# Designing a nanobody against a VapC family toxin

The target is a type II toxin-antitoxin system VapC family toxin from Synechococcaceae.

Target sequence: MKLLLDSHVLLWWWCCPALLSSKVQALLQALDQPVVVSAATLWELSRAVENGELPELAPVVWELPQLVLDEGFAILAIHAQHSLLAGQWHTRGKHPQPDAADRCLLAQAQSEGLSLVSSDLALRGHGVPVIW

Starting nanobody, numbered sequentially along the chain: QVQLVESGGGLVQAGGSLRLSCGASGTFSDISIVGWYRQASGKQRELVASIFLRGIALYADSVKGRFTISRDNAKNTVYLQMNSLKPEDTAVYYCKARTFTYEGTYQYWGQGTQVTVSS

Backbone model:
């Protein structure tokens, strides 16, 4: 089983691990299973810093990849197939609706055979295992 | 509700040191990030340093190597140790706490403490 973190999971791991479920905390502490962070998450965090939504990370925006690696996580690049699948992701009739970054994570998880780690209800019911 | 109180400001000669404190009323365990900001007269408020609950400390380039942020959870206090102070460090220093919840994020500001560095 290979784990793909939603953006809020990485942020909460750094900032407030108590918000993670006990199951997720144990998975991230043990690292018995590979844990990956999408480049889409790095994009989201970088944008949040630039927009002033998360200014506390501004000093390390360019070191975010190294902070991820220091946790023992890997970084998953976005390939062209991930982007195309995300763009074609069918969400009609599902609520709450996944946003563009969530669709990228769903596409990557499906394409690479990953289990998503997320508390976000919008990611459920899309044929990808969601752990929480 | 979180209330923050800064202390430790004052007048110091260039090259000197000060230690700022940010104490919180209520439980500090709910505070995910504490940041120190400063605002010099006529300038916009800028981030100086921040510290995460897991102890990751981050610094603006202008203070790297001179300032150290630390967190004492037992005392519900965050400190900013400021060494090798320069006149350009003169500003009002504010602490800010950020909390995360499932509904979103909340921010709380202190009242500020004046730091003046004489040449």
């Amino acid at each position: 089983m290979k784990l793909l973190l939603d953006s809020h999971v990485l942020l909460w791991w750094w900032c407030c691990p108590a918000l993670l479920s006990s199951k997720v905390q144990a998975l991230l502490q043990a690292l018995d299973q590979p844990v990956v962070v999408s480049a889409a998450t790095l994009w989201e965090l970088s944008r949040a810093v630039e927009n002033g939504e998360l200014p506390e990370l501004a000093p390390v925006v360019w070191e975010l990849p190294q902070l991820v690696l220091d946790e023992g996580f890997a970084i998953l690049a976005i390939h062209a197939q991930h982007s195309l699948l995300a763009g074609q992701w069918h969400t009609r009739g599902k609520h709450p609706q996944p946003d563009a970054a969530d669709r990228c994570l769903l596409a990557q998880a499906q394409s690479e055979g990953l289990s998503l780690v997320s508390s976000d209800l919008a990611l459920r019911g899309h044929g990808v295992p969601v752990i929480w | 509700q979180v209330q923050l109180v800064e202390s430790g400001g004052g007048l110091v000669q260039a090259g000197g040191s000060l230690r700022l404190s940010c104490g919180a009323s209520g439980t500090f365990s709910d505070i995910s990030i504490v940041g120190w900001y400063r605002q010099a007269s006529g300038k916009q408020r800028e981030l100086v340093a921040s510290i995460f609950l897991r102890g990751i400390a981050l610094y603006a380039d202008s203070v790297k190597g001179r300032f150290t942020i630390s967190r004492d959870n037992a005392k519900n206090t965050v400190y900013l140790q400021m060494n090798s102070l320069k006149p350009e460090d003169t500003a009002v220093y504010y602490c800010k706490a950020r909390t995360f919840t499932y509904e979103g994020t909340y921010q709380y500001w202190g009242q500020g403490t004046q730091v003046t560095v004489s040449s």

Every structure here is a prediction, and each effect on binding is judged from the modelled interface, with nothing measured.

## Trial 1

Q: What happens on changing the nanobody's CDR3 arginine 98 to lysine?

A: The substitution is computed to be neutral, so the parent sequence stays. Like arginine, lysine forms a salt bridge with the target's Glu56 and a hydrogen bond to its Glu53 backbone. Packing against target Leu54 is lost, while nanobody Leu53 picks up target Cys15. Either long, positive side chain seems to suit this acidic patch.

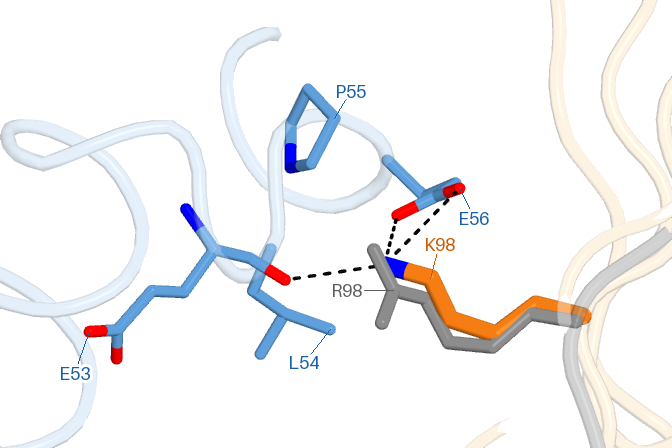
Arginine 98 to lysine near target Glu53, Leu54 and Glu56, with the old side chain gray, the new one orange and target residues blue. In every panel, a dashed line is a polar contact in that particular model; the discussion ignores those that don't recur across predictions.

## Trial 2

Q: How does CDR3 respond to phenylalanine 100 to tyrosine together with glutamine 107 to serine?

A: The pair is computed to be unfavorable and is dropped. Tyr100 keeps phenylalanine's contacts with target Leu11 and Trp12 but loses Cys15 and Cys16. Position 107 makes no lasting contact with either side chain. Elsewhere, nanobody Leu53 and Arg54 gain contacts, while Leu58 and Arg98 lose some. The binder may have shifted, but neither substitution can be singled out.

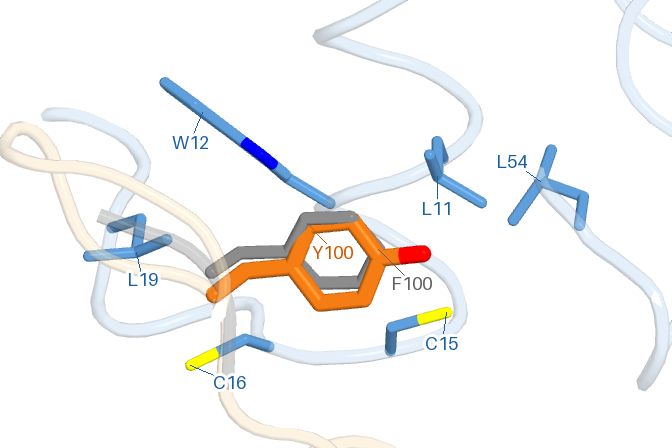
Phenylalanine 100 to tyrosine beside target Leu11, Trp12, Cys15 and Cys16.

## Trial 3

Q: What comes of leucine 58 to phenylalanine in CDR2?

A: The computed effect is neutral, and leucine remains. The ring still rests on target Pro59 and Val60, and it trades Leu57 for Leu67. One hydrophobic contact replaces another, apparently without any benefit from the added bulk.

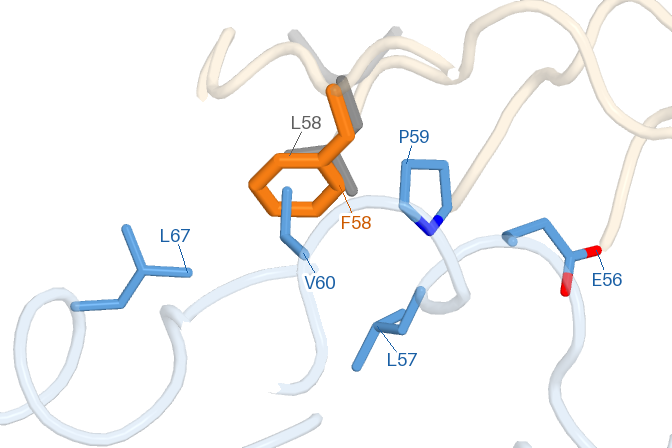
Leucine 58 to phenylalanine among target Leu57, Pro59, Val60 and Leu67.

## Trial 4

Q: Also in CDR2, what does arginine 54 to leucine do?

A: It is computed to be strongly unfavorable, and the parent sequence is kept. Arg54 lies against target Trp13, Trp14 and Pro17 and forms a salt bridge with Glu71. With leucine, no reliable binding arrangement is predicted. Leucine could offer nonpolar packing, but it lacks the reach and charge to pair with the glutamate, which probably matters here.

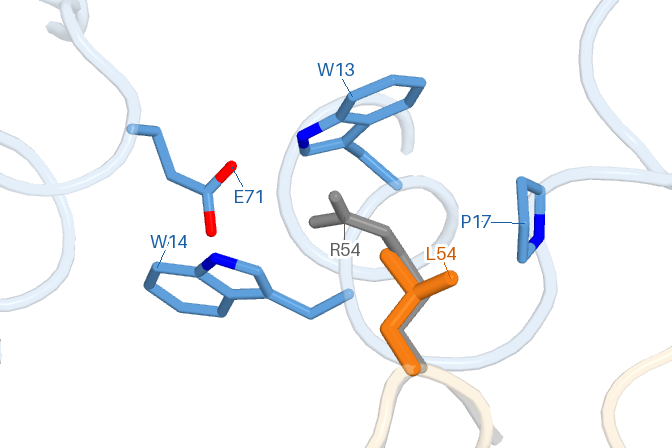
Arginine 54 to leucine near target Trp13, Trp14, Pro17 and Glu71.

## Trial 5

Q: How does isoleucine 33 to aspartate fare in CDR1?

A: This substitution is computed to be highly unfavorable and is discarded. Ile33 packs against target Cys15 and Glu56, whereas the aspartate variant cannot be placed on the target with confidence. A likely reason is that aspartate removes nonpolar surface and puts a negative charge beside a glutamate.

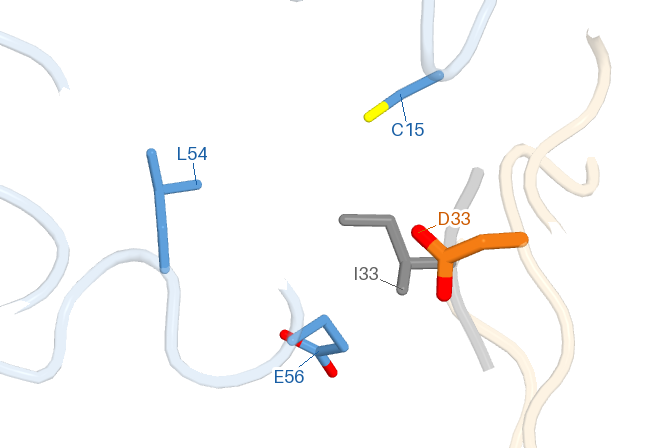
Isoleucine 33 to aspartate beside target Cys15, Leu54 and Glu56.

## Trial 6

Q: And isoleucine 33 to tyrosine?

A: Tyrosine is also computed to be strongly unfavorable, so isoleucine stays. Again no dependable complex emerges. Tyrosine is uncharged, so repulsion cannot account for both results. The space by target Cys15 and Glu56 seems to need a compact, nonpolar side chain.

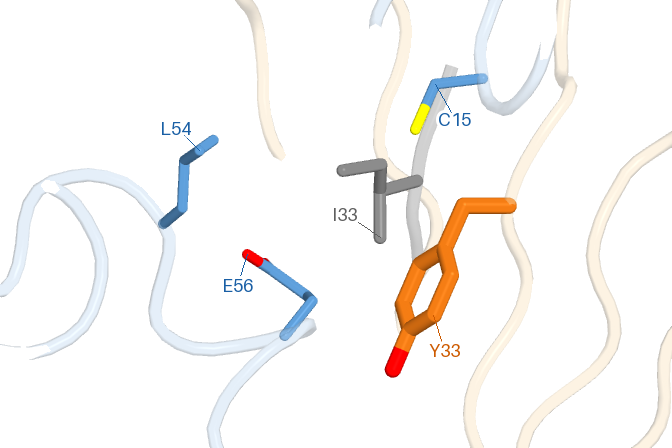
Isoleucine 33 to tyrosine beside target Cys15, Leu54 and Glu56.

## Trial 7

Q: What follows from phenylalanine 52 to glutamate in CDR2?

A: The change is computed to be very unfavorable and is not kept. Phe52 sits against a hydrophobic patch made of target Trp14, Cys15 and Leu57. The glutamate variant has no trustworthy predicted placement, plausibly because it gives up the ring's packing and would bury a charge.

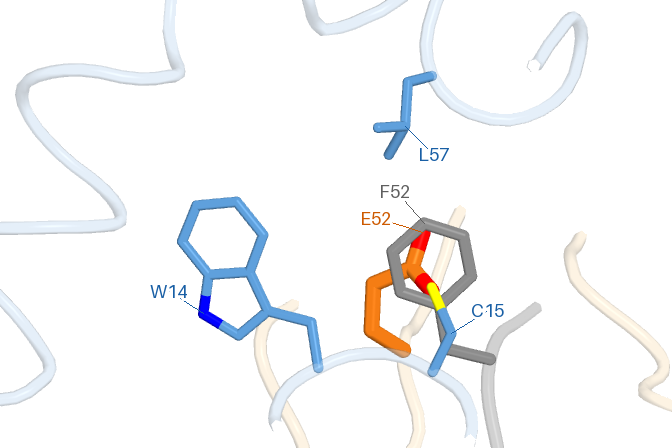
Phenylalanine 52 to glutamate at target Trp14, Cys15 and Leu57.

## Trial 8

Q: What is the effect of isoleucine 56 to leucine in CDR2?

A: It is computed to be favorable, and this variant becomes the parent sequence. Isoleucine packs against target Trp14, while leucine meets Leu67 instead. Nanobody Leu53 also gains contact with target Cys15. The two side chains are the same size, so leucine's branch point, farther from the backbone, may simply fit this surface better.

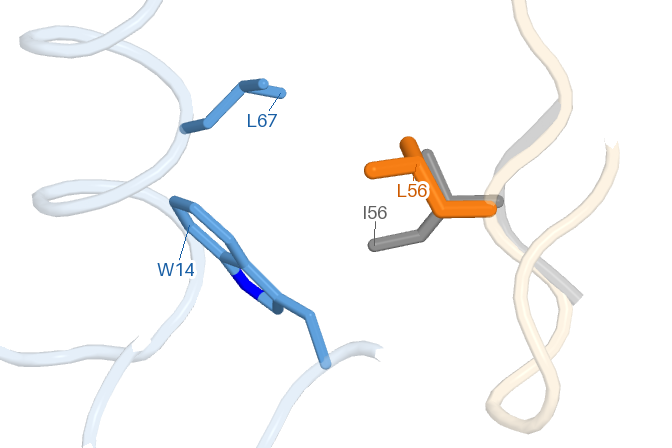
Isoleucine 56 to leucine near target Trp14 and Leu67.

## Trial 9

Q: What if serine 32 to threonine in CDR1 is combined with phenylalanine 52 to methionine in CDR2?

A: Together they are computed to be strongly unfavorable, and neither is carried forward. In the current parent, Ser32 packs against target Cys15 and Cys16, but threonine only grazes Cys15. Met52 retains target Trp14, Cys15 and Leu57 while losing the ring's contact with Glu56. Nanobody Tyr102 also stops packing against target Leu19. Extra bulk at 32, the missing ring at 52, or both could be responsible.

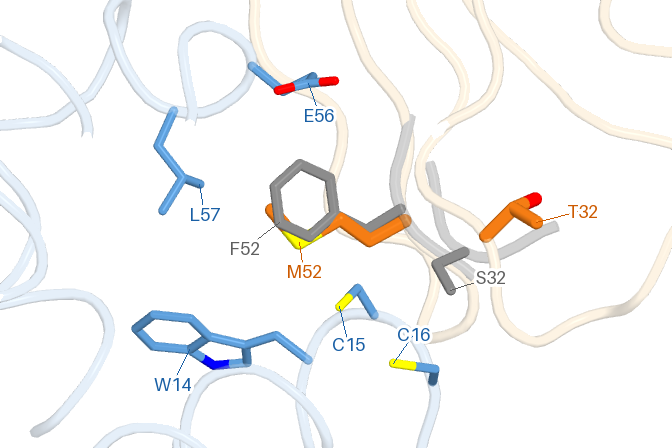
Serine 32 to threonine and phenylalanine 52 to methionine, with target Trp14, Cys15, Cys16, Glu56 and Leu57.

## Trial 10

Q: How does tyrosine 102 to isoleucine play out in CDR3?

A: Isoleucine is computed to be unfavorable, leaving the parent sequence unchanged. Tyr102 packs against target Trp12 and Leu19 and hydrogen-bonds to the Leu19 backbone. Isoleucine merely brushes Leu19. Hydrophobic character alone seems insufficient without tyrosine's reach, flat ring and hydroxyl group.

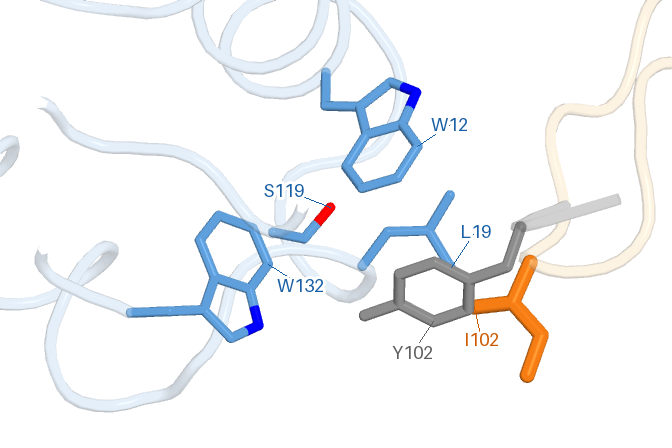
Tyrosine 102 to isoleucine near target Trp12 and Leu19.

## Trial 11

Q: Back in CDR1, what does serine 32 to arginine bring?

A: The result is computed to be severely unfavorable, and serine is retained. Serine lies close against target Cys15 and Cys16, and with arginine the prediction settles on no convincing complex. There is probably too little room for a long, charged side chain.

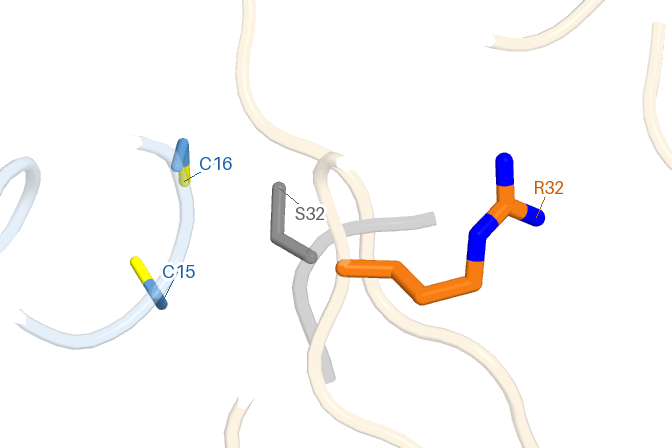
Serine 32 to arginine beside target Cys15 and Cys16.

## Trial 12

Q: What about leucine 58 to valine in CDR2?

A: Valine is computed to be strongly favorable and joins Leu56 in the parent sequence. It keeps target Pro59 and Val60 but gives up Leu57. Nanobody Leu56 now reaches target Trp14, while Arg98 loses target Leu54. The shorter side chain may let CDR2 settle more snugly, which the bulky phenylalanine of trial 3 would not have done. The contacts alone do not explain so large a gain.

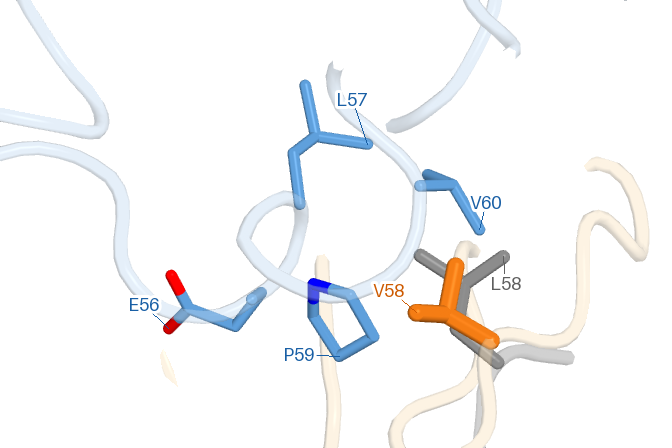
Leucine 58 to valine near target Leu57, Pro59 and Val60.

## Trial 13

Q: What does phenylalanine 100 to tyrosine do on its own in this parent sequence?

A: It is computed to make no real difference, so phenylalanine stays. Both rings pack against target Leu11, Cys15 and Cys16, and the hydroxyl seems tolerated without helping. This does not prove that serine 107 caused the setback in trial 2, because the parent sequence has since changed.

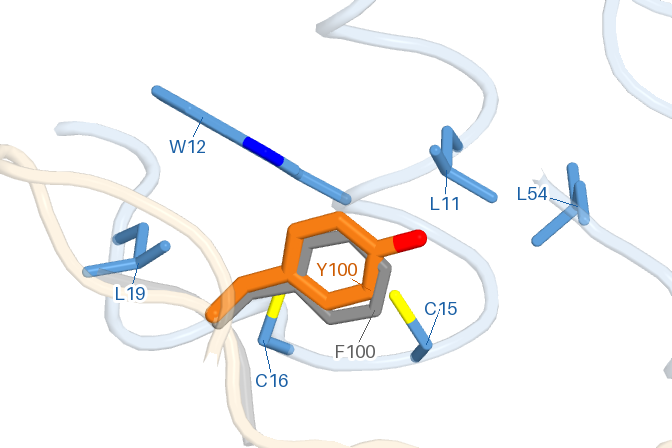
Phenylalanine 100 to tyrosine against target Leu11, Cys15 and Cys16.

## Trial 14

Q: How does serine 32 to glycine in CDR1 work alongside arginine 98 to lysine in CDR3?

A: The combination is computed to be favorable, and both substitutions enter the parent sequence. Where serine packs against target Cys15, glycine hardly touches it. Lys98 preserves the bonds to target Glu53 and Glu56 and adds packing against Glu56. The nanobody's framework Tyr37 gains a hydrogen bond to that same glutamate, while Phe100 loses target Leu11.

Fuller engagement of Glu56 may explain the gain, perhaps helped by extra room at position 32. Lysine alone was neutral in trial 1, but in a different parent, so the credit cannot be divided.

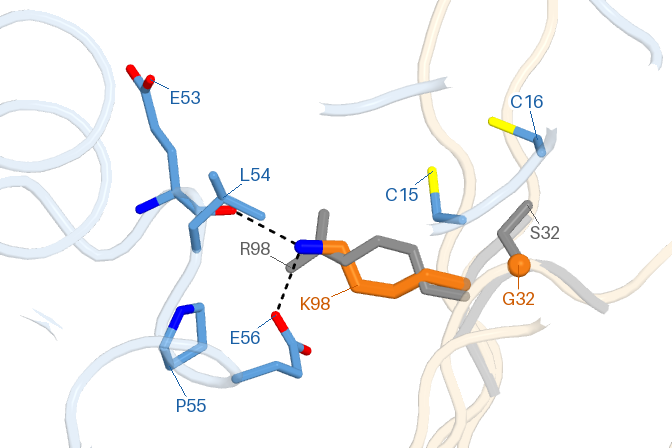
Serine 32 to glycine and arginine 98 to lysine, with target Cys15, Cys16, Glu53 and Glu56.

## Trial 15

Q: What results from threonine 101 to serine in CDR3?

A: The swap is computed to be neutral, and threonine is kept. Either residue only skims target Trp12 and Leu19, so the methyl group that distinguishes them probably contributes little.

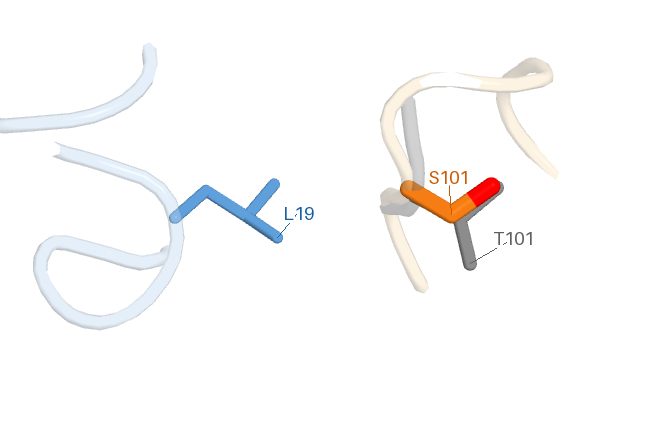
Threonine 101 to serine near target Leu19.

## The resulting design

The best design comes from trial 14 and carries serine 32 to glycine, isoleucine 56 to leucine, leucine 58 to valine and arginine 98 to lysine. Its interface is confidently modelled and computed to be far more favorable than the starting one.

Final sequence: QVQLVESGGGLVQAGGSLRLSCGASGTFSDIGIVGWYRQASGKQRELVASIFLRGLAVYADSVKGRFTISRDNAKNTVYLQMNSLKPEDTAVYYCKAKTFTYEGTYQYWGQGTQVTVSS

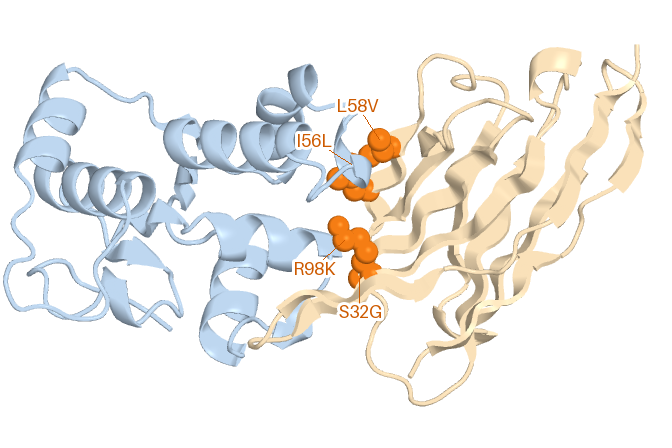
The final complex, with the target pale blue, the nanobody pale orange and side chains that differ from the start as orange spheres.

## What this target wants from a binder

The predictions favor close nonpolar packing around target Trp14 and Cys15, supplied by a compact Ile33 and an aromatic Phe52 on the nanobody, with support from Leu53 and Leu56. A short Val58 suits target Pro59 and Val60. In CDR3, either phenylalanine or tyrosine at 100 can cover target Cys15 and Cys16, while Tyr102 engages target Trp12 and Leu19.

They also favor positive partners for the target's glutamates. Nanobody Arg54 pairs with Glu71. Lys96 and a lysine or arginine at 98 pair with Glu56, which also takes hydrogen bonds from nanobody Tyr37 and, at its backbone, Ser50.

Position 32 appears to need a very small residue. The predictions argue against arginine there, an acid at 33 or 52, a bulky ring at 33, and aliphatic replacements for Arg54 or Tyr102.